The target is bacterial NADH-quinone oxidoreductase subunit I.

Target sequence: MKKRIILRFKKNTIDKPIVYRLAKDFDLVYNILRANVSPRAESLMVMEIEGDEADFAKGVEYLKTWNIAIEPIGQDIARNEDKCVHCGLCTSVCATQALDIDRETMRVGFDYEKCVACELCVKVCPVKAMNVYFT

Starting binder sequence: GPPIWIFQGVLEKDENGKYVIPLKMTVKDEDDPKVYVNRFLVEIEAKDLVEEEMFNLAKLIVGPIKEYKFKLDDDNNLSFKVIAQ

Structure prediction before any mutation:
Amino acid sequence: MKKRIILRFKKNTIDKPIVYRLAKDFDLVYNILRANVSPRAESLMVMEIEGDEADFAKGVEYLKTWNIAIEPIGQDIARNEDKCVHCGLCTSVCATQALDIDRETMRVGFDYEKCVACELCVKVCPVKAMNVYFT
Amino acid sequence: GPPIWIFQGVLEKDENGKYVIPLKMTVKDEDDPKVYVNRFLVEIEAKDLVEEEMFNLAKLIVGPIKEYKFKLDDDNNLSFKVIAQ
């Protein structure tokens, strides 16, 4: 498996070698994407983790013992509702029907739970209403 | 010998006036002929905190540190070498 996660640290946990142990003790491969390590405030690290799903689960449980908050992130697709003109082009490329026309209103709906972040809608939208976001 | 971690970048201000370092992290391990490279963005709270924040980042990544050398020159070029225990 390969997942992107956000790690949030309180300042009193910043001296623990969390990333080192995650790689060494749980046989996970990491790639750091962004870091903000503050001596005075909450710290944040965005990472991509690759390995067995069982090893990842063990690593997450280890992080919880240090009260480190873990948020899974994917590449999320979001729609700027102010820009969308409901032309429907995105629905023709959306394989999961996350973007689909509401037959009663003739407006394009977006079901975020069905989205697999393939980004095809980002490429075809003529008003650039569809965007990639990292949360 | 123990792995050597090299952090290199330039301290910049982004469009919002915040300090950032597009950082290159290189890991050299004598037992591995390949050099591991990871590039990521580091956000810095203030210019006078750069050394402290980089040291804390290194502790998270490297684990126990045997010795280190940090340099930030007048052109904001950062060089930070860390040797693990």
């Amino acid at each position: 498996m390969k997942k992107r996660i956000i790690l949030r640290f309180k300042k009193n946990t910043i001296d623990k070698p969390i990333v080192y142990r995650l790689a060494k003790d749980f046989d996970l491969v990491y790639n750091i994407l962004r870091a903000n390590v503050s001596p005075r405030a909450e710290s944040l690290m965005v990472m991509e983790i690759e390995g067995d799903e069982a090893d990842f689960a063990k690593g997450v449980e280890y992080l919880k013992t240090w009260n480190i908050a873990i948020e899974p992130i994917g590449q999320d697709i979001a729609r700027n509702e102010d820009k969308c003109v409901h032309c429907g082009l995105c629905t023709s490329v959306c394989a999961t029907q996350a973007l689909d026309i509401d037959r009663e209103t003739m407006r394009v709906g977006f079901d975020y739970e069905k989205c697999v972040a393939c980004e095809l809608c980002v490429k075809v939208c003529p008003v650039k209403a569809m965007n990639v976001y990292f949360t | 010998g123990p792995p050597i971690w090299i952090f290199q970048g330039v301290l910049e201000k982004d469009e919002n006036g915040k300090y950032v370092i597009p950082l290159k992290m290189t890991v050299k391990d004598e037992d591995d002929p390949k050099v591991y490279v990871n590039r990521f963005l580091v956000e810095i709270e203030a210019k006078d905190l750069v050394e402290e924040e980089m040291f804390n980042l290194a502790k998270l990544i490297v684990g126990p540190i045997k010795e280190y050398k940090f340099k930030l020159d007048d052109d904001n070029n950062l060089s930070f070498k860390v040797i693990a225990q």

Every structure and outcome here comes from computational prediction, and none has been confirmed by experiment.

Step 1. Evaluate lysine in place of the binder's Glu45 and isoleucine in place of Val62: better predicted binder than the starting design, worse, or equivalent?

Result: Worse. In a binder loop, Glu45 hydrogen-bonds to target Ser38, whereas lysine finds no steady partner and may be repelled by target Arg40 nearby. Helix position 62 only grazes the target either way. The starting design remains the reference, meaning the best so far.

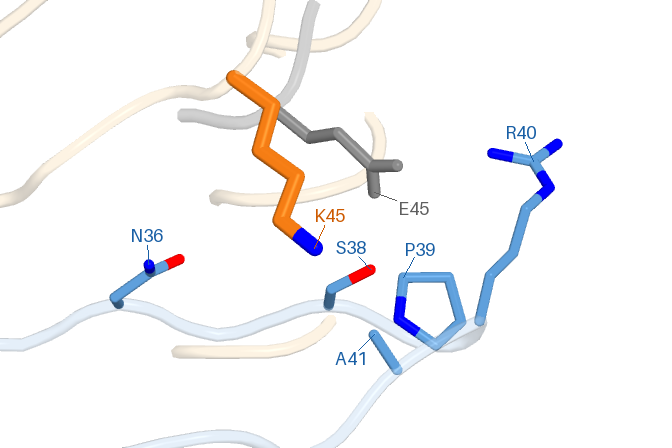
Lysine in place of Glu45 near target Ser38 and Arg40, with the old side chain gray, the new one orange and target residues blue. These views use one predicted model apiece and draw its polar contacts as dashes; the description keeps to bonds found in a majority of the models.

Step 2. Is there any binding benefit from tyrosine in place of the binder's Asn38, lysine in place of Leu41 and tryptophan in place of Leu57?

Result: None. They are a large predicted liability. In the reference, the binder's fourth strand lies along the target: Asn38 hydrogen-bonds to target Asn31 and the backbone of Ile32, and Leu41 pairs backbones with target Leu33 and Ala35. Helix residue Leu57 rests against target Val37. The bulkier rings may not fit, but the variant cannot be placed reliably.

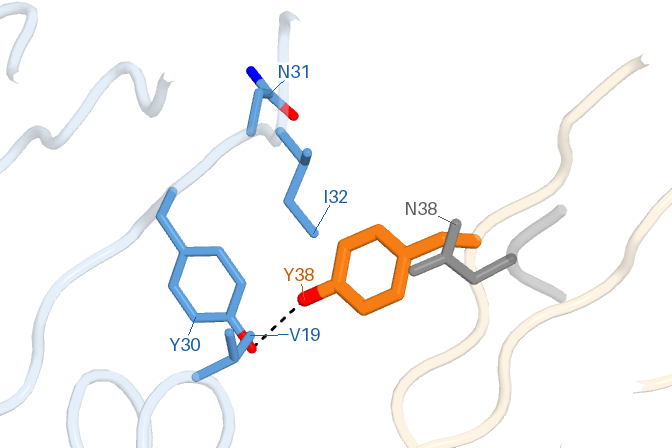
Tyrosine in place of Asn38, with target Tyr30, Asn31 and Ile32.

Step 3. Which direction does binding move with aspartate in place of the binder's Asn38 and alanine in place of Val62?

Result: Sharply downward, in the prediction. Aspartate matches asparagine's size but cannot donate a hydrogen bond, which could cost the link to the backbone of target Ile32. Val62 merely brushes target Tyr20. No dependable binding arrangement emerges, so neither mutation can be singled out.

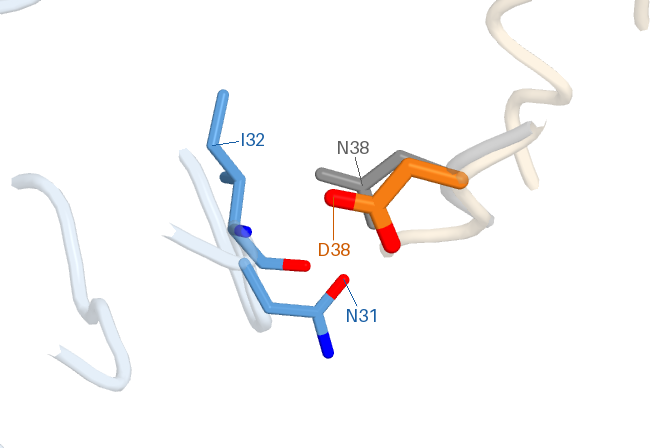
Aspartate in place of Asn38, overlaid on the reference pose beside target Asn31 and Ile32.

Step 4. Isoleucine in place of the binder's Leu41, leucine in place of Glu43 and proline in place of Val62: good idea or bad idea for binding?

Result: Bad idea; predicted binding drops steeply. On the binder strand, Glu43 forms a salt bridge with target Arg34 and a hydrogen bond with Asn36, and leucine's side chain can supply neither. Proline may also distort the helix. These remain inferences, since the variant has no trustworthy pose.

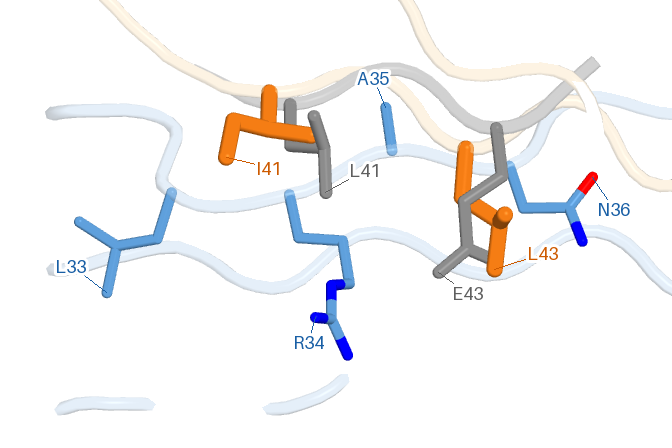
Leucine in place of Glu43 and isoleucine in place of Leu41, overlaid on the reference pose along target Leu33 to Asn36.

Step 5. Evaluate lysine in place of the binder's Tyr36, aspartate in place of Glu43 and leucine in place of Asn56: better predicted binder, worse, or equivalent?

Result: Better. On the strand, Lys36 keeps the hydrogen bond to the backbone of target Tyr30 and also packs against that residue. Asp43 gives up the hydrogen bond to target Asn36 but retains the Arg34 salt bridge. On the helix, Asn56 touched target Ile14, whereas leucine lies on Val37 and Pro39, a plausible nonpolar match. The mutations share the credit and all enter the new reference.

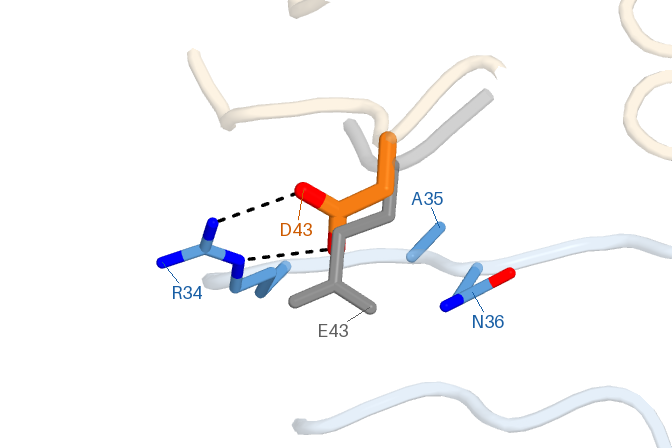
Aspartate in place of Glu43, with target Arg34, Ala35 and Asn36.

Step 6. Is there any binding benefit from aspartate in place of the binder's Asn16 and glutamine in place of Leu60?

Result: Yes, a predicted benefit. Loop position 16 has no steady target contact in either form. On the helix, Leu60 packed against target Phe9 and Val37, while glutamine hydrogen-bonds to the backbone of target Ile14, Lys16, Ile18 and Val19. Its amide probably satisfies polar groups that leucine cannot. Binder Glu52 also gains a salt bridge to target Arg40. Both mutations join the reference.

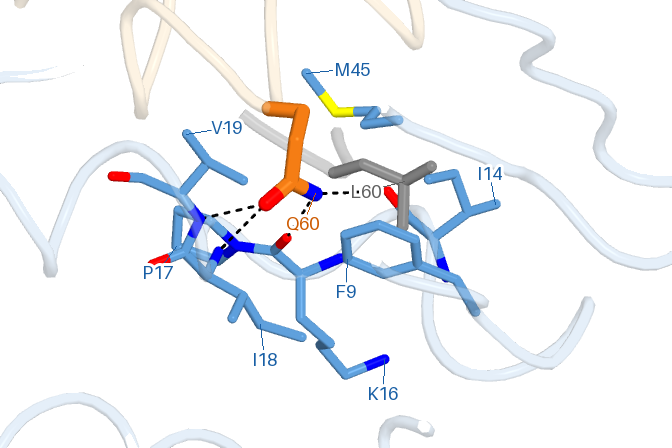
Glutamine in place of Leu60, with target Phe9, Ile14 and Lys16 to Val19.

Step 7. Which direction does binding move with phenylalanine in place of the binder's Glu52 and glycine in place of Leu57?

Result: Far downward, as modelled. Phenylalanine cannot reproduce Glu52's salt bridge with target Arg40. Glycine removes the side chain that covers target Val37 and may loosen the binder helix. The variant's placement is too uncertain to show which matters.

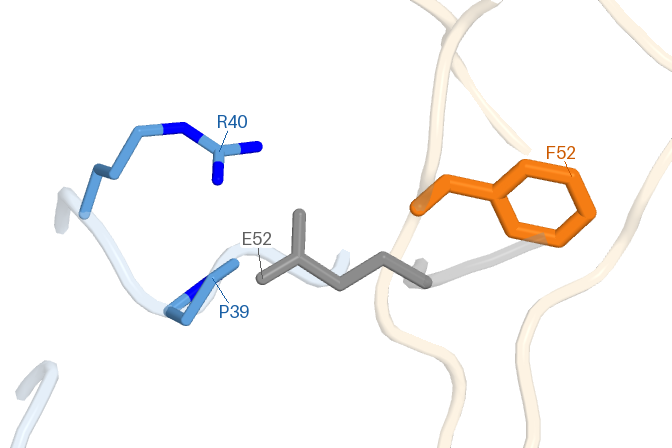
Phenylalanine in place of Glu52, overlaid on the reference pose near target Pro39 and Arg40.

Step 8. Leucine in place of the binder's Phe40, alanine in place of both Glu52 and Leu56, and proline in place of Val62: good idea or bad idea?

Result: Bad idea; expected binding falls a long way. On the strand, Leu40 still touches target Ile32 and Leu33 but loses Ala35. On the helix, Ala52 loses target Pro39 and Arg40, and Ala56 only skims the surface. Thinner packing is a likely cause, and proline may strain the helix too.

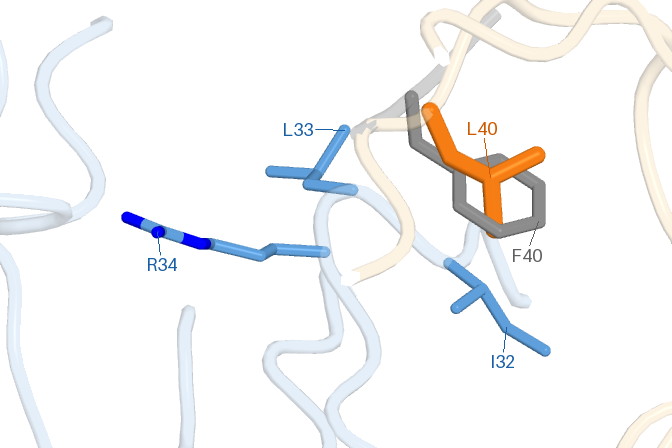
Leucine in place of Phe40 near target Ile32, Leu33 and Arg34, with the old binder overlaid on the new pose.

Step 9. Evaluate asparagine in place of the binder's Leu56 and tyrosine in place of Ile61: better predicted binder, worse, or equivalent?

Result: Much worse. Both sit on the helix. Asn56 leaves target Val37 and Pro39 for Ile14, and Tyr61 reaches target Tyr30 as well as Ile32. Meanwhile, binder Asn38 loses its bond to the target backbone and Glu52 its salt bridge, suggesting that the larger ring, the lost leucine or both shift the fit.

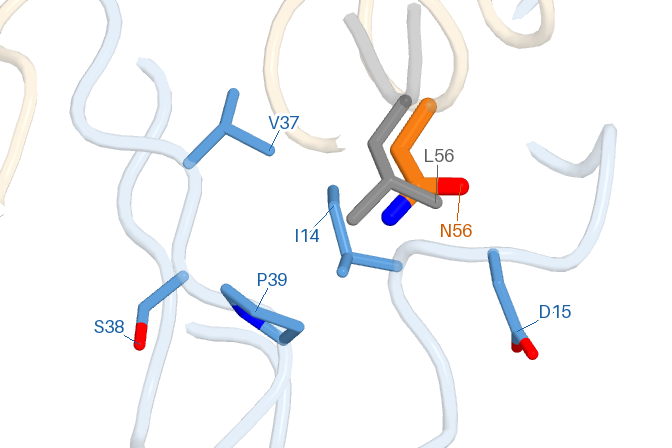
Asparagine in place of Leu56, with target Ile14, Asp15, Val37 and Pro39.

Step 10. Is there any binding benefit from tyrosine in place of the binder's Phe40, isoleucine in place of Leu49, leucine in place of Glu52 and serine in place of Gln60?

Result: None; the predicted loss is large. Serine is probably too short for Gln60's bonds to the target backbone, and tyrosine brings a hydroxyl toward nonpolar target Ile32, Leu33 and Ala35. Helix positions 49 and 52, both contacting target Arg40, change as well. Without a credible pose, the cause stays open.

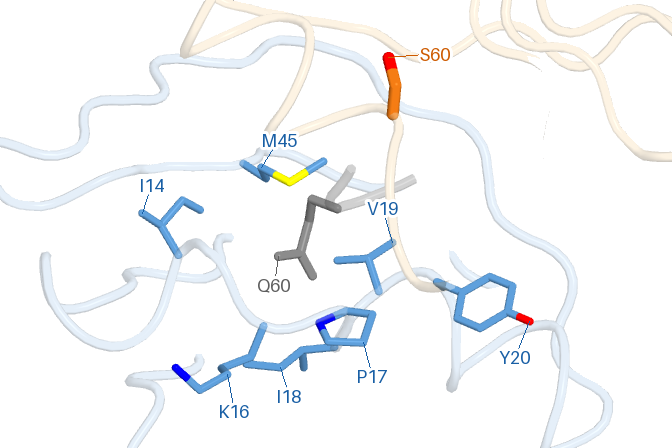
Serine in place of Gln60, overlaid on the reference pose near target Ile14 and Lys16 to Tyr20.

Step 11. Which direction does binding move with tyrosine in place of the binder's Trp5, asparagine in place of Asp14 and tyrosine in place of Arg39?

Result: Nowhere; the prediction stays about flat. All are strand positions. Residues 5 and 14 make no steady target contact before or after, and 39 only grazes target Ile32, which likely explains the tolerance. The reference is unchanged.

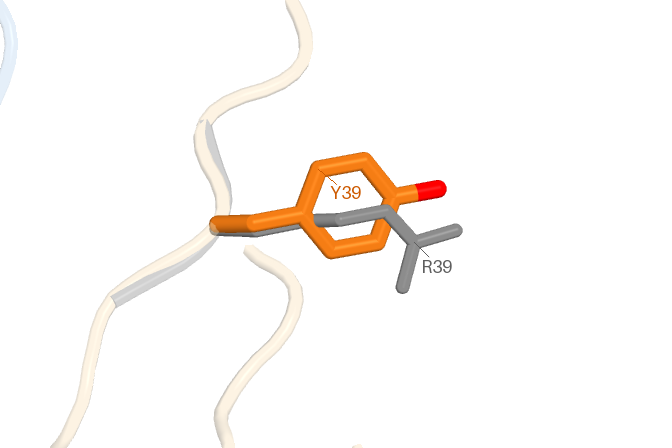
Tyrosine in place of Arg39, with the old binder overlaid on the new pose and no target residue close enough to draw.

Step 12. Alanine in place of the binder's Phe40, isoleucine in place of both Glu52 and Leu57, and valine in place of Ile61: good idea or bad idea?

Result: Bad idea; computed binding drops. Ala40 holds target Ile32 but loses Leu33 and Ala35. On the helix, Ile52 keeps target Pro39 without the salt bridge, Ile57 still meets Val37, and Val61 trades packing on Ile32 for a backbone hydrogen bond to Tyr30. Reduced nonpolar coverage may be responsible.

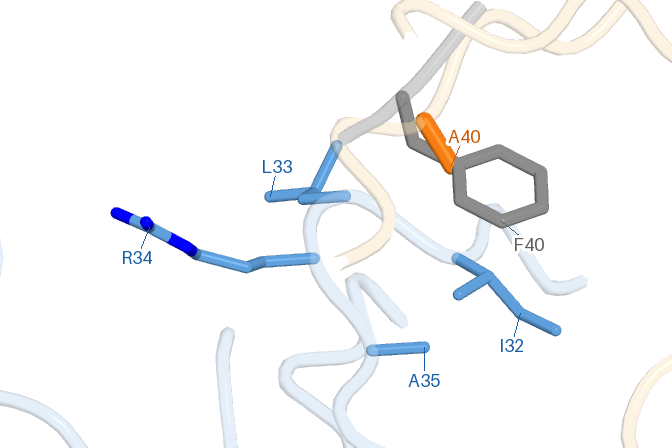
Alanine in place of Phe40, with target Ile32 to Ala35.

Step 13. Evaluate methionine in place of the binder's Arg39, glutamate in place of Leu49 and isoleucine in place of Gln60: better predicted binder, worse, or equivalent?

Result: Worse. Ile60 packs against target Phe9, Ile14 and Met45, but its side chain cannot replace glutamine's hydrogen bonds, a likely cost. Glu49 gains a salt bridge to target Arg40 while binder Glu52 and Glu53 lose theirs. Position 39 remains peripheral.

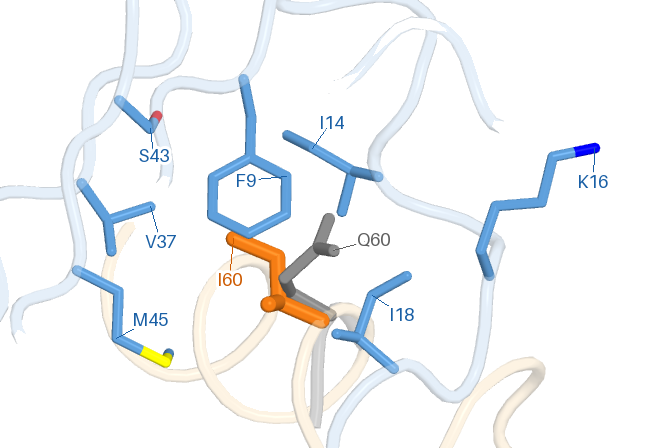
Isoleucine in place of Gln60 near target Phe9, Ile14 and Met45, with the old binder overlaid on the new pose.

Step 14. Is there any binding benefit from leucine in place of the binder's Phe40, asparagine in place of Glu52 and aspartate in place of Glu53?

Result: No predicted benefit, and no real harm. Here Leu40 covers target Ile32 through Ala35, so an aromatic ring seems dispensable. Asn52 loses the salt bridge to target Arg40, but Asp53 maintains its own. This suggests that Glu52's charge is not essential and that step 8's loss involved its other mutations. The reference stands.

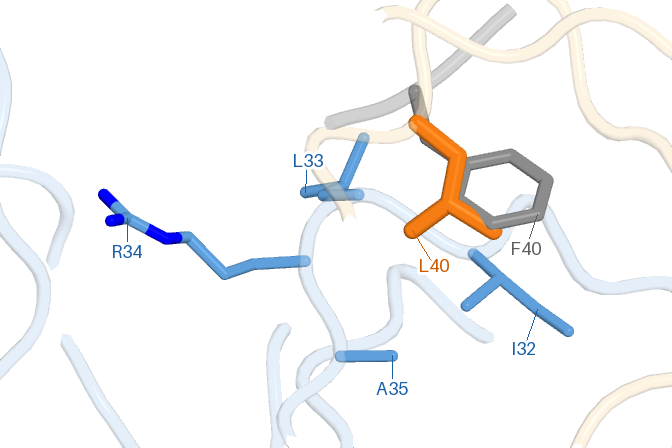
Leucine in place of Phe40 along target Ile32 to Ala35, with the old binder overlaid on the new pose.

Step 15. Which direction does binding move with serine in place of the binder's Asn38, phenylalanine in place of Leu41, serine in place of Val42 and glycine in place of Leu56?

Result: Steeply downward, by prediction. Along the strand, Ser38 bonds to target Asn31 but misses the Ile32 backbone, Phe41 keeps its backbone pairing with Ala35 but loses packing on Arg34, and position 42 stays marginal. Gly56 gives up nearly all of leucine's contact. Strand and helix probably both lose grip.

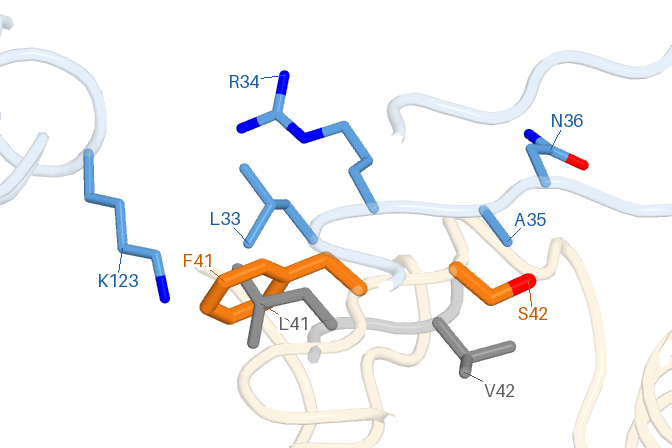
Phenylalanine in place of Leu41 and serine in place of Val42 near target Leu33 to Asn36, with the old binder overlaid on the new pose.

Step 16. Asparagine in place of the binder's Asp43, arginine in place of both Leu56 and Gln60, and lysine in place of Pro64: good idea or bad idea?

Result: Bad idea; modelled binding drops heavily. Asn43 reduces the salt bridge with target Arg34 to a hydrogen bond. Arg56 loses target Val37, and Arg60 pairs with target Asp15 but abandons most of glutamine's backbone bonds. Loop residue Lys64 loses proline's contact with target Tyr20. Added positive charge may also be unwelcome near the target's arginines.

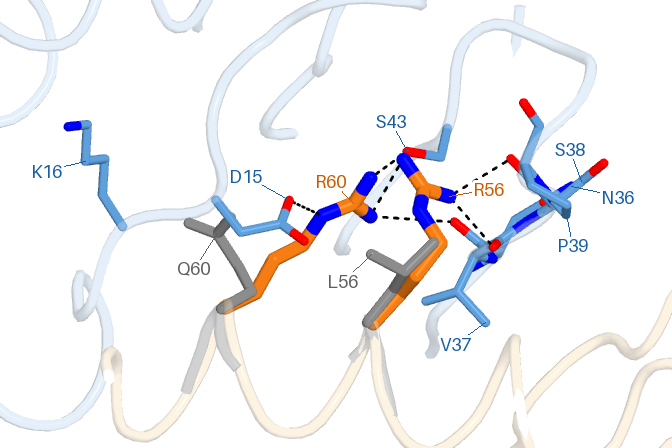
Arginine in place of Gln60 and Leu56 near target Asp15 and Val37 to Pro39, with the old binder overlaid on the new pose.

Step 17. Evaluate tyrosine in place of the binder's Pro3, asparagine in place of Asp14, alanine in place of Leu49 and glutamine in place of Glu53: better predicted binder, worse, or equivalent?

Result: Better. On the helix, Gln53 exchanges a salt bridge with target Arg40 for a hydrogen bond to the backbone of Val37, while Ala49 largely withdraws from Arg40. Binder Glu45 and Glu52 still pair with that arginine, so the exchange may cost little. Strand positions 3 and 14 make no steady contact. No mutation is isolated, and all pass into the reference.

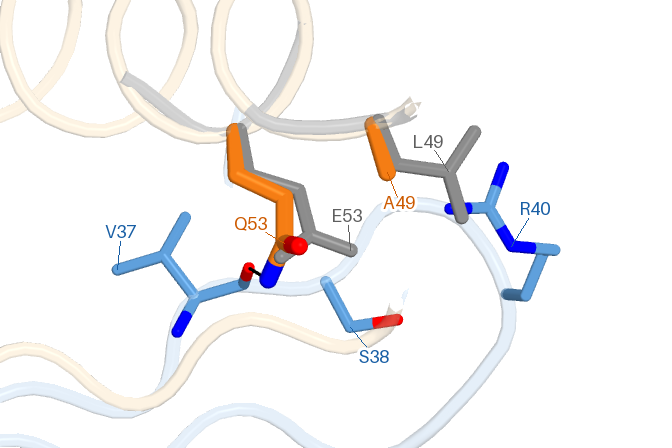
Glutamine in place of Glu53 and alanine in place of Leu49, with target Val37, Ser38 and Arg40.

Step 18. Is there any binding benefit from tyrosine in place of the binder's Phe40, tyrosine in place of Glu45, proline in place of Leu57 and serine in place of Gly63?

Result: None. The set is a severe predicted liability. Tyr45 lacks the charge to pair with target Arg40, proline may break the helix over target Val37, and Tyr40 again adds a hydroxyl at a nonpolar site. Loop residue Gly63 hardly meets the target. The variant has no reliable pose to test these explanations.

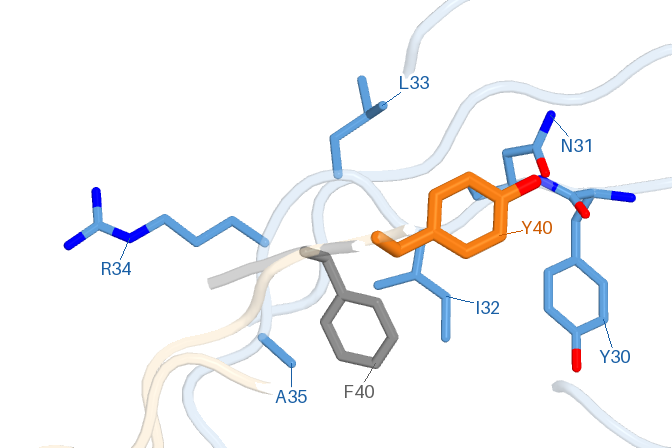
Tyrosine in place of Phe40, overlaid on the reference pose along target Tyr30 to Ala35.

The best design is the reference from step 17, which combines the mutations of steps 5, 6 and 17. It is predicted to bind far better than the start, with a confidently modelled interface.

Final binder sequence: GPYIWIFQGVLEKNEDGKYVIPLKMTVKDEDDPKVKVNRFLVDIEAKDAVEEQMFLLAKQIVGPIKEYKFKLDDDNNLSFKVIAQ

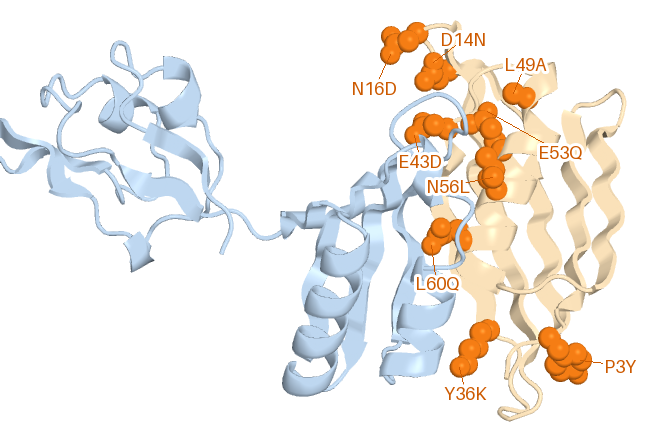
The final complex, with the target pale blue, the binder pale orange and side chains that differ from the start as orange spheres.

The predictions favor a binder that meets this target with a strand and a helix, although grouped mutations make each single-position preference an inference. On the binder strand, they favor asparagine at 38 for the backbone of target Ile32, a large nonpolar residue at 40 over Ile32 to Ala35, backbone pairing from 41 and 43 to Ala35, and an acid at 43 for Arg34. Binder Glu45 and Glu52 serve target Arg40, with Glu52 apparently replaceable.

On the binder helix, the predictions favor leucines at 56 and 57 over the target's Val37 region, isoleucine at 61 against Val19 and Ile32, and glutamines that bond to exposed target backbone, from 53 to Val37 and from 60 to Ile14, Lys16, Ile18 and Val19. They disfavor glycine or proline in the helix, small side chains at 40 or 56, tyrosine at 40 or 61, replacing Asn38 or Gln60, and positive charge near the target's arginines.